The target is the S1-like domain of the probable RNA-binding protein EIF1AD from Caenorhabditis elegans: TKKRYITNKVGSEFYELVDEDIIAQVRQSRGNNLHEVLDQNGDSYVVSMPTKFRKSVWLRRDQFVVVRPITEGDKVKGEIEYILD

The starting design is an 81-residue minibinder: NAKFKFENDTFILNIWLTLEDNRIIGAAMVIEFKDKNGRTRRLVKSPKGLIKPDKKYSEEDVIELAEEILENAEKVVKEFQ

Predicted structure:
Amino acid sequence: TKKRYITNKVGSEFYELVDEDIIAQVRQSRGNNLHEVLDQNGDSYVVSMPTKFRKSVWLRRDQFVVVRPITEGDKVKGEIEYILD
Amino acid sequence: NAKFKFENDTFILNIWLTLEDNRIIGAAMVIEFKDKNGRTRRLVKSPKGLIKPDKKYSEEDVIELAEEILENAEKVVKEFQ
Repeated sequence: TKKRYITNKVGSEFYELVDEDIIAQVRQSRGNNLHEVLDQNGDSYVVSMPTKFRKSVWLRRDQFVVVRPITEGDKVKGEIEYILD
Repeated sequence: NAKFKFENDTFILNIWLTLEDNRIIGAAMVIEFKDKNGRTRRLVKSPKGLIKPDKKYSEEDVIELAEEILENAEKVVKEFQ
């Protein structure tokens, strides 16, 4: 059975990106589970932190995240899907 | 910040490192390859296990780290082939 998390010889797990996923770095908190990020294309925007991460994860400045864009989002342009660390 | 791209016939590896005071404070790697069925796969992880968080990295240290990350990526790709 194939798991979403793939363990190699060093016990590491991988996240598999879907086509629309973007790699970005956290720049600053905007409150209310919102964070400004800078993506690897040089674009900055606000993304949401889903509640599933709330109690178990702290986001630091310059930490990398995977963002799933919200195609028709107004102020919030995406949602965090995975936190690298 | 340091960015590395390694590309061969088998895969493309992108590495991003963010440094502050010569310490690595953020890292990501993305491996893109075609699996045995010809489907493009893109895997991401932190290479945290290879990084010493309190070490001050010189330019040569960063290059050496990128090469270690590359060796890790080669092993990962073989597992999908």

The site consists mostly of strands. Binder strand 4 pairs with the target through backbone hydrogen bonds, from R42 to target L17 and from V44 to target Y15. Binder strands 2 and 3 cover target I23, Q25, Q40, D62 and F64, while the binder's helix reaches target I6, N8 and F14. All structures and binding effects here are computed predictions, not experimental measurements. Each variant is built on the best design so far, called the current lead.

We begin with R42L/N72S. Besides pairing with target L17, binder R42 hydrogen-bonds to the backbone of target V18 and D19, while N72, on the helix, has no stable contact. With these changes, the binder is predicted to bind less avidly, so the starting design stays. L42 keeps the strand pairing but loses the other hydrogen bonds, and S72 makes no lasting contact. Leucine may suit this acidic loop poorly, though neither change is tested alone.

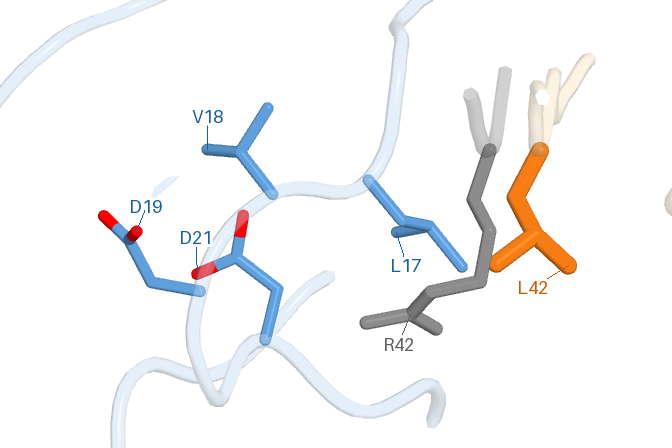
R42L beside target L17, V18, D19 and D21, with the old side chain gray, the new one orange and target residues blue. Here and below, any dashes link polar atoms that lie close in one sampled model; the text counts only contacts that most of the models share.

In K3E/N72F/E79S, the old K3 grazes target Q40, N72 has no partner, and E79 rests on target N8. The predicted effect is neutral, and the variant is set aside. F72 now lies against target S12 and F14, while S79 only brushes the target and E3 has no stable contact. Gains and losses may cancel.

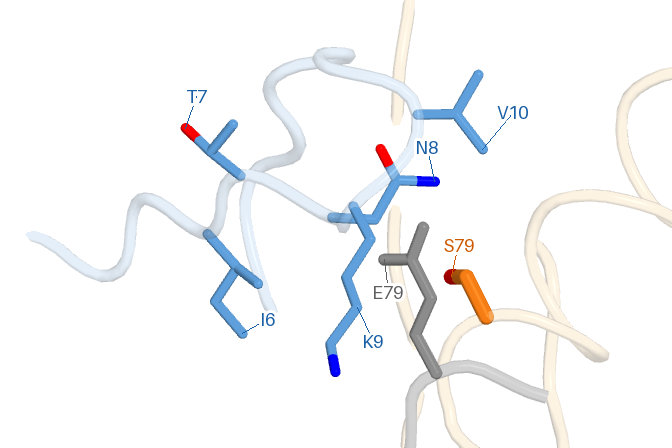
E79S with target I6, T7, N8, K9 and V10.

R41Y/K45D replaces two positive charges on strand 4: R41 forms a salt bridge with target E16, and K45 hydrogen-bonds to target S12 and lies on target F14. In silico this looks like a downgrade, and it is dropped. Y41 hardly reaches target E16, although binder R39 takes over the bridge, and D45 retains only target F14. Losing positive charge beside an acidic strand is a plausible cause.

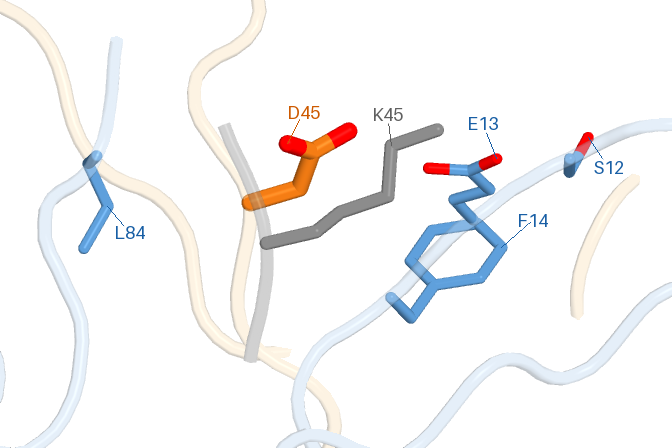
K45D with target S12, E13, F14 and L84.

Next is R41K alone, again at the partner of target E16. The resulting binder is predicted to be as tight as the current lead, which stays. Lysine preserves the salt bridge without arginine's packing, suggesting that the charge is enough here.

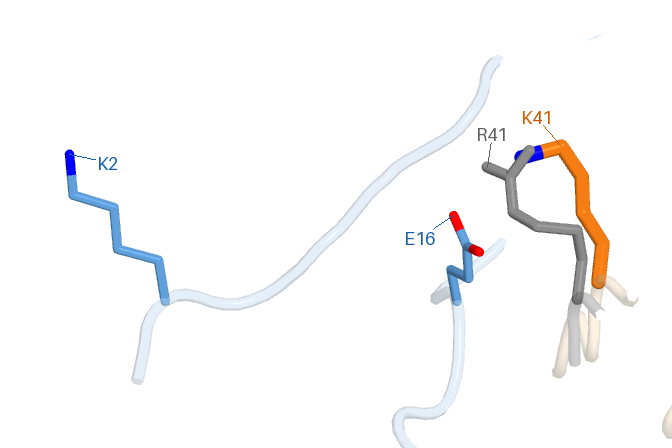
R41K with target K2 and E16.

Consider S46P/N72F/F80Y. Binder loop residue S46 touches target L84, N72 is free of the target, and F80 rests on target I6. The modelled binder may well bind less avidly, and it is not kept. P46 spreads over target Y82, L84 and D85, and F72 meets target V10 and F14, but Y80 leaves target I6. That loss or proline's rigidity could be responsible. Notice that new contacts need not mean a better design.

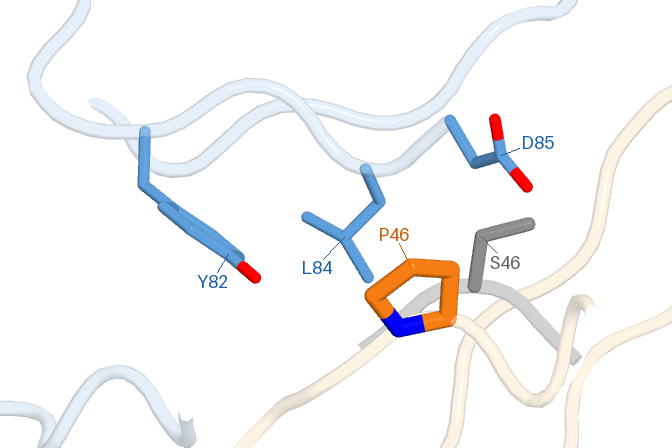
S46P with target Y82, L84 and D85.

In A27P/L70K, the old A27 on strand 3 skims target F64 and L84, and the helix's L70 has no stable contact. This is probably neutral by prediction, and the current lead stands. P27 touches just as lightly and K70 finds no partner, which may explain the tolerance.

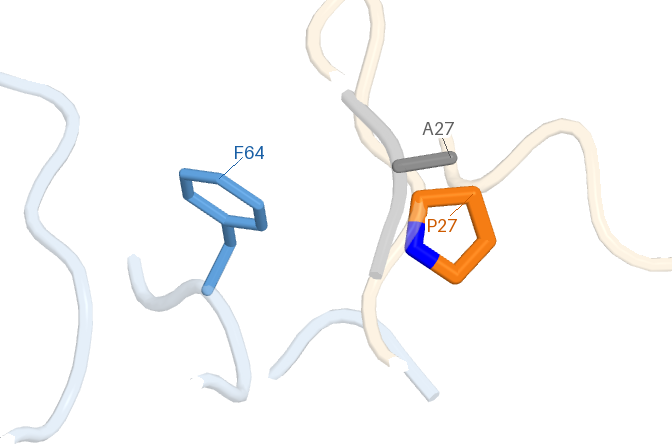
A27P with target F64.

E79Y puts an aromatic ring where the helix touches target N8. Computationally it looks like a wash, so E79 remains. Y79 leans on target I6 and makes a backbone hydrogen bond with target T7, but binder F80 loses target I6. One ring seems simply to replace another.

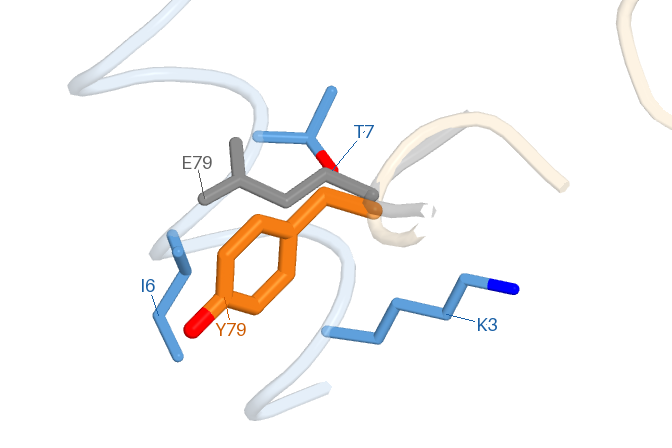
E79Y with target K3, I6 and T7, the old binder laid onto the new pose.

V44A shortens a side chain that contacts target Y15, L17 and L84 from the paired strand. The result is predicted to bind more tightly and becomes the current lead. A44 keeps the backbone bond to target Y15 but packs only against target L17. A smaller residue might let the strands settle together, although the contacts alone do not explain the gain.

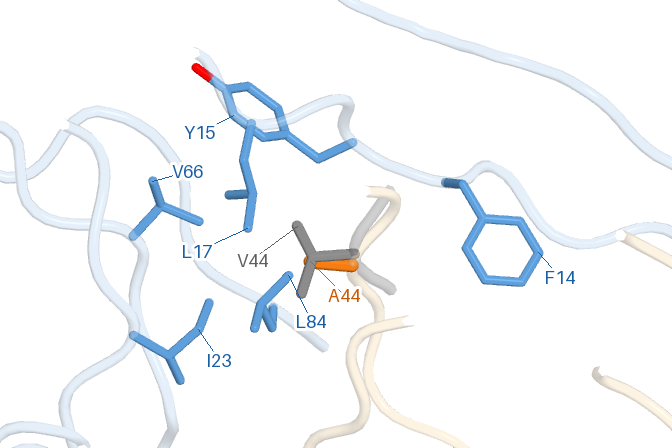
V44A with target F14, Y15, L17, I23, V66 and L84.

Now take V30L/G49E. V30, on strand 3, sits against target L17 and I23, and binder loop residue G49 has no regular partner. With both changes, the binder is expected to bind more avidly, and both are carried forward. L30 covers the same hydrophobic pair, binder A44 gives up target L17, and E49 grazes target S12. Leucine may fill the space beside the small A44 better, but the credit cannot be divided.

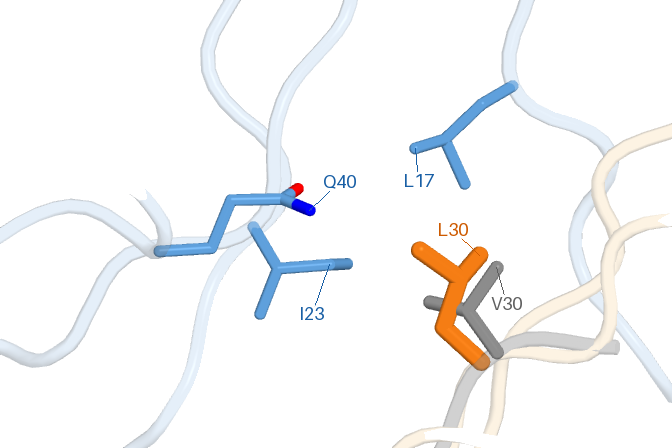
V30L with target L17, I23 and Q40.

G26S/A27G/L30V alters strand 3, where G26 skims target D62 and F64, A27 skims target F64, and L30 covers target L17 and I23. The prediction is a probably neutral change, which is not adopted. S26 hydrogen-bonds to the backbone of target D62 and meets target F64, while G27 and V30 keep their predecessors' partners. Packing lost by binder W16 and M29 may offset what serine adds.

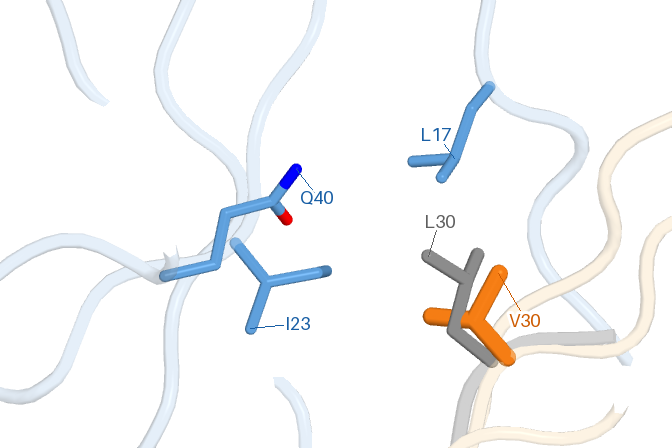
L30V with target L17, I23 and Q40.

In L19F/G26A/N72F, only G26 starts with a contact, its light touch on target D62 and F64. In silico this looks like an upgrade, and it becomes the current lead. A26 packs against both residues, F72 lies on target F14, and F19 on strand 2 stays off the interface. The added nonpolar contact may help, but no single change is isolated.

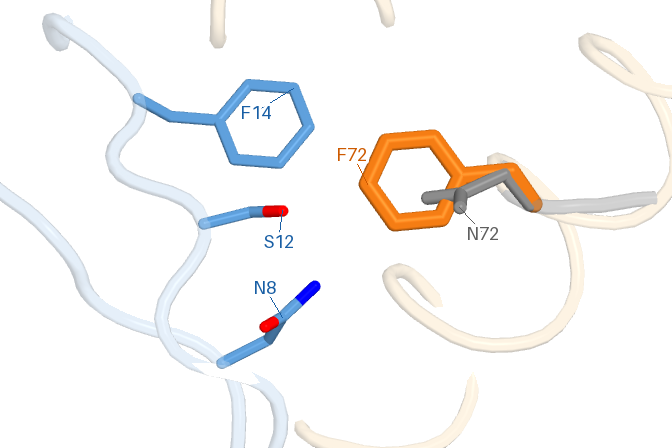
N72F with target N8, S12 and F14.

Next comes A27G/A44V/E49G. A27 brushes target F64, A44 pairs with target Y15 and now touches target L84, and E49 brushes target S12. This binder is predicted to be looser than the current lead and is discarded. V44 adds packing with target Y15, L17 and I23, while binder L30 loses target L17. G27 remains marginal and G49 has no partner. Competition between binder positions 44 and 30 is possible, as is extra flexibility from two glycines.

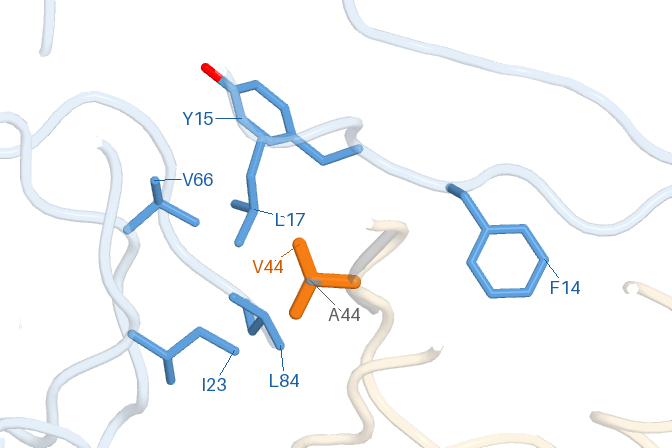
A44V with target F14, Y15, L17, I23, V66 and L84.

F19M/F72E replaces F19, which is off the interface, and F72, which rests on target F14. The modelled binder may well bind just as before, so the current lead holds. M19 also stays clear, and E72 hydrogen-bonds to target N8 instead. A polar contact can apparently substitute for the ring.

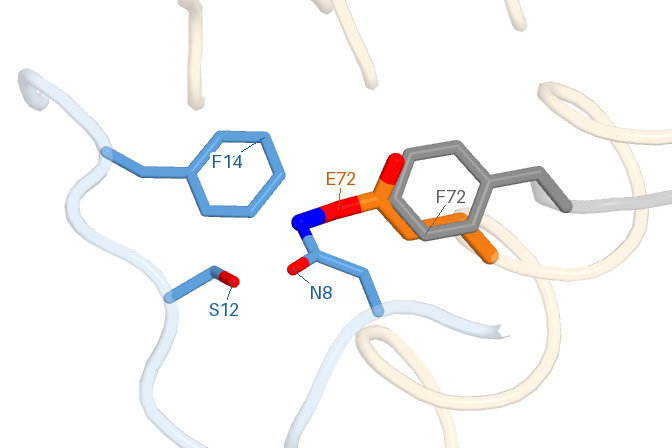
F72E with target N8, S12 and F14.

A44V is now tested alone, at the alanine that pairs with target Y15 and touches target L84. It is computed to be probably neutral, and A44 stays. Valine again reaches target Y15, L17 and I23 as binder L30 loses target L17. Alanine's earlier advantage thus seems to depend on its surroundings, and valine alone does not account for the setback with A27G/A44V/E49G.

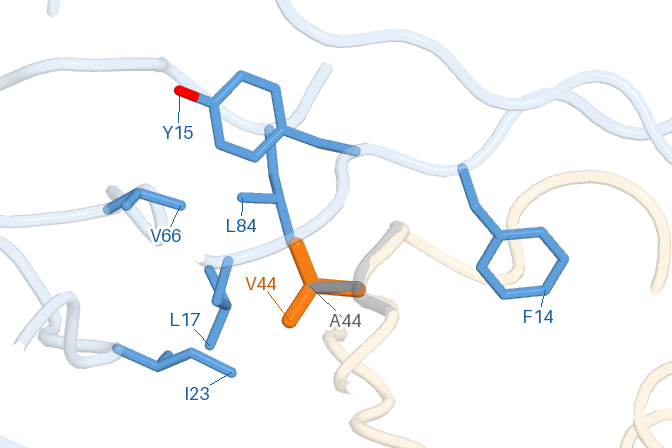
A44V with target F14, Y15, L17, I23, V66 and L84.

R42H changes a residue that lies on target L17 and, in the current lead, hydrogen-bonds to the backbone of target D19 and D21. In silico it looks like a wash, and R42 is retained. H42 keeps only the backbone pairing with target L17. Arginine's loop bonds therefore appear dispensable, so their loss is an incomplete explanation for R42L/N72S.

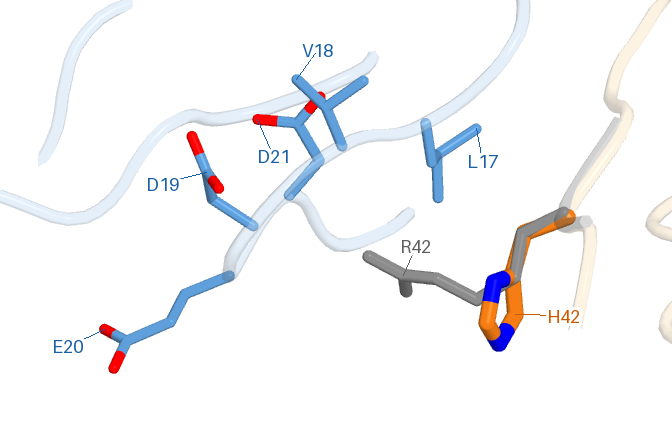
R42H with target L17, V18, D19, E20 and D21.

S46I enlarges a loop residue that now touches target D85. The variant is predicted to be as tight as the current lead and does not replace it. I46 contacts target L84 as well, but binder I25 and M29 lose packing elsewhere, perhaps cancelling the benefit.

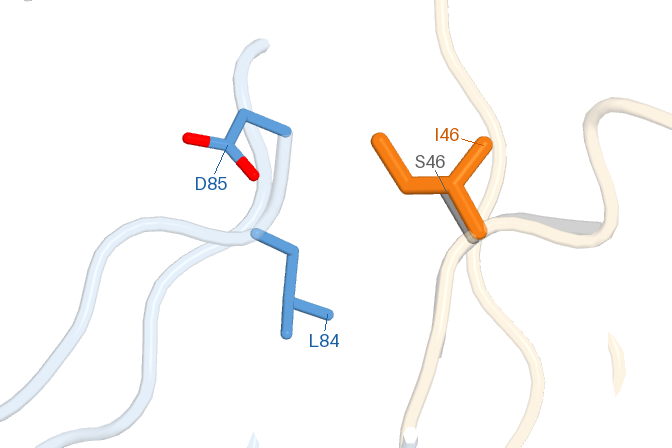
S46I with target L84 and D85.

In A27F/F72K/E79W, the old A27 grazes target F64, F72 lies on target F14, and E79 no longer has a stable partner. With these changes, the binder is expected to bind much as before, and none is kept. K72 hydrogen-bonds to target S12 and still covers target F14, as lysine's long hydrocarbon stem allows. F27 and W79 only skim the target, so their bulk probably adds little.

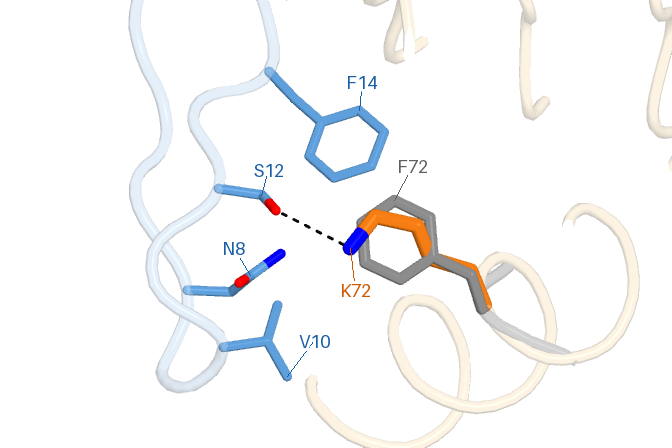
F72K with target N8, V10, S12 and F14.

A26F places a ring where a methyl group meets target D62 and F64. The prediction is a far worse binder, and A26 stays. The complex can no longer be modelled with confidence, so no new contacts can be read from it. Most likely a space that accepts glycine, alanine and serine cannot hold phenylalanine.

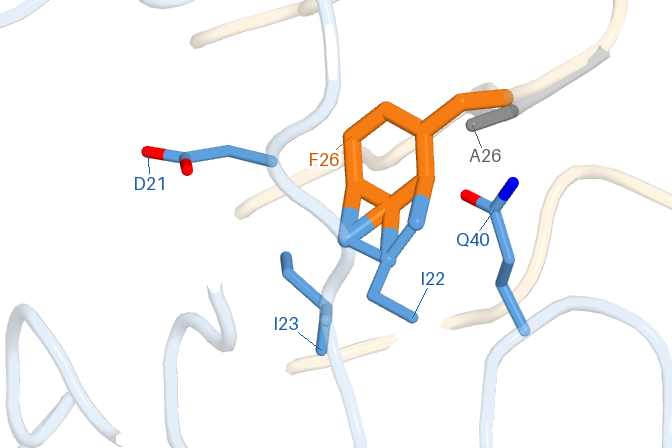
A26F with target D21, I22, I23 and Q40, the old binder laid onto the new pose.

A26S/A27G/A44V changes three alanines: A26 against target D62 and F64, A27 near target F64, and A44 at target Y15 and L84. Computationally this looks like an even trade, and the current lead stands. S26 bonds to the backbone of target D62 and keeps target F64, G27 stays marginal, and V44 again takes target L17 from binder L30. Since A27G and A44V are tolerated together here, suspicion for the earlier setback falls on E49G, though it is never tested alone.

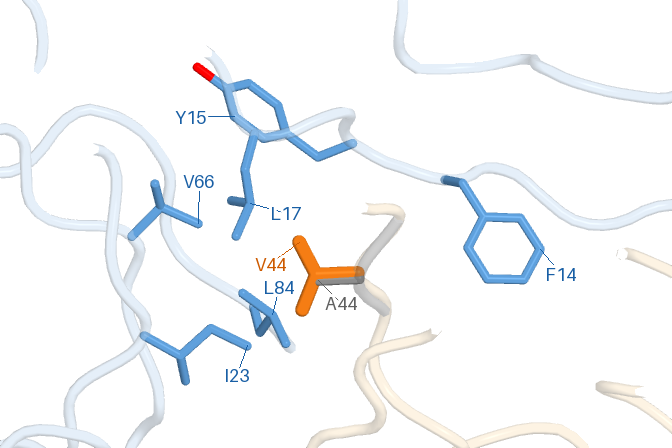
A44V with target F14, Y15, L17, I23, V66 and L84.

The best design overall carries L19F/G26A/V30L/V44A/G49E/N72F, has a confidently modelled interface, and is predicted to bind far better than the start: NAKFKFENDTFILNIWLTFEDNRIIAAAMLIEFKDKNGRTRRLAKSPKELIKPDKKYSEEDVIELAEEILEFAEKVVKEFQ

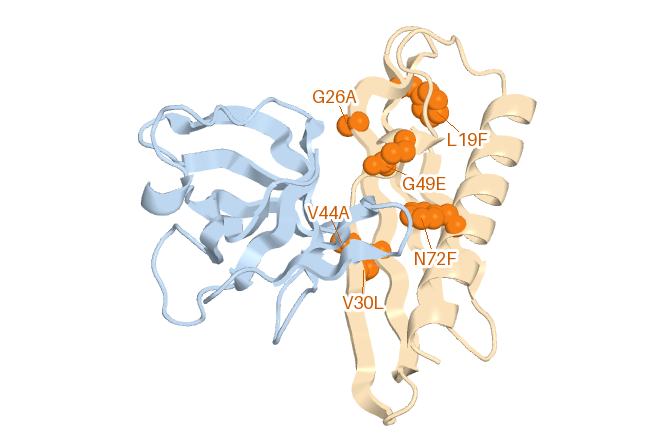
The final complex, with the target pale blue, the binder pale orange and side chains that differ from the start as orange spheres.

What does this target want from a binder? The predictions favor a strand that pairs with target L17 and Y15 through the backbone of binder positions 42 and 44. Arginine or histidine serves at 42. Alanine is preferred at 44 in the starting design, although valine matches it in the final one. Beside them, arginine or lysine at 41 complements target E16, and lysine at 45 lies against target E13 and F14.

Around that strand, the predictions favor closely fitted nonpolar contact: leucine or valine at binder position 30 for target L17 and I23, and a small residue such as alanine at 26 for target D62 and F64. Binder W16 and A28 also cover target F64, and binder T18 hydrogen-bonds to target Q25, but these positions are never varied. Target F14 is surrounded by binder M29, I31, L43, F72 and V76, with position 72 also tolerating charged residues that find a hydrogen bond. Binder E49 is worth keeping on indirect evidence, whereas extra bulk at 27 or 79 brings no predicted gain.

The clearest thing to avoid is a large side chain at binder position 26. With less certainty, because the changes come in groups, the predictions also disfavor removing both positive charges at 41 and 45, placing leucine at 42, and combining proline at 46 with tyrosine at 80.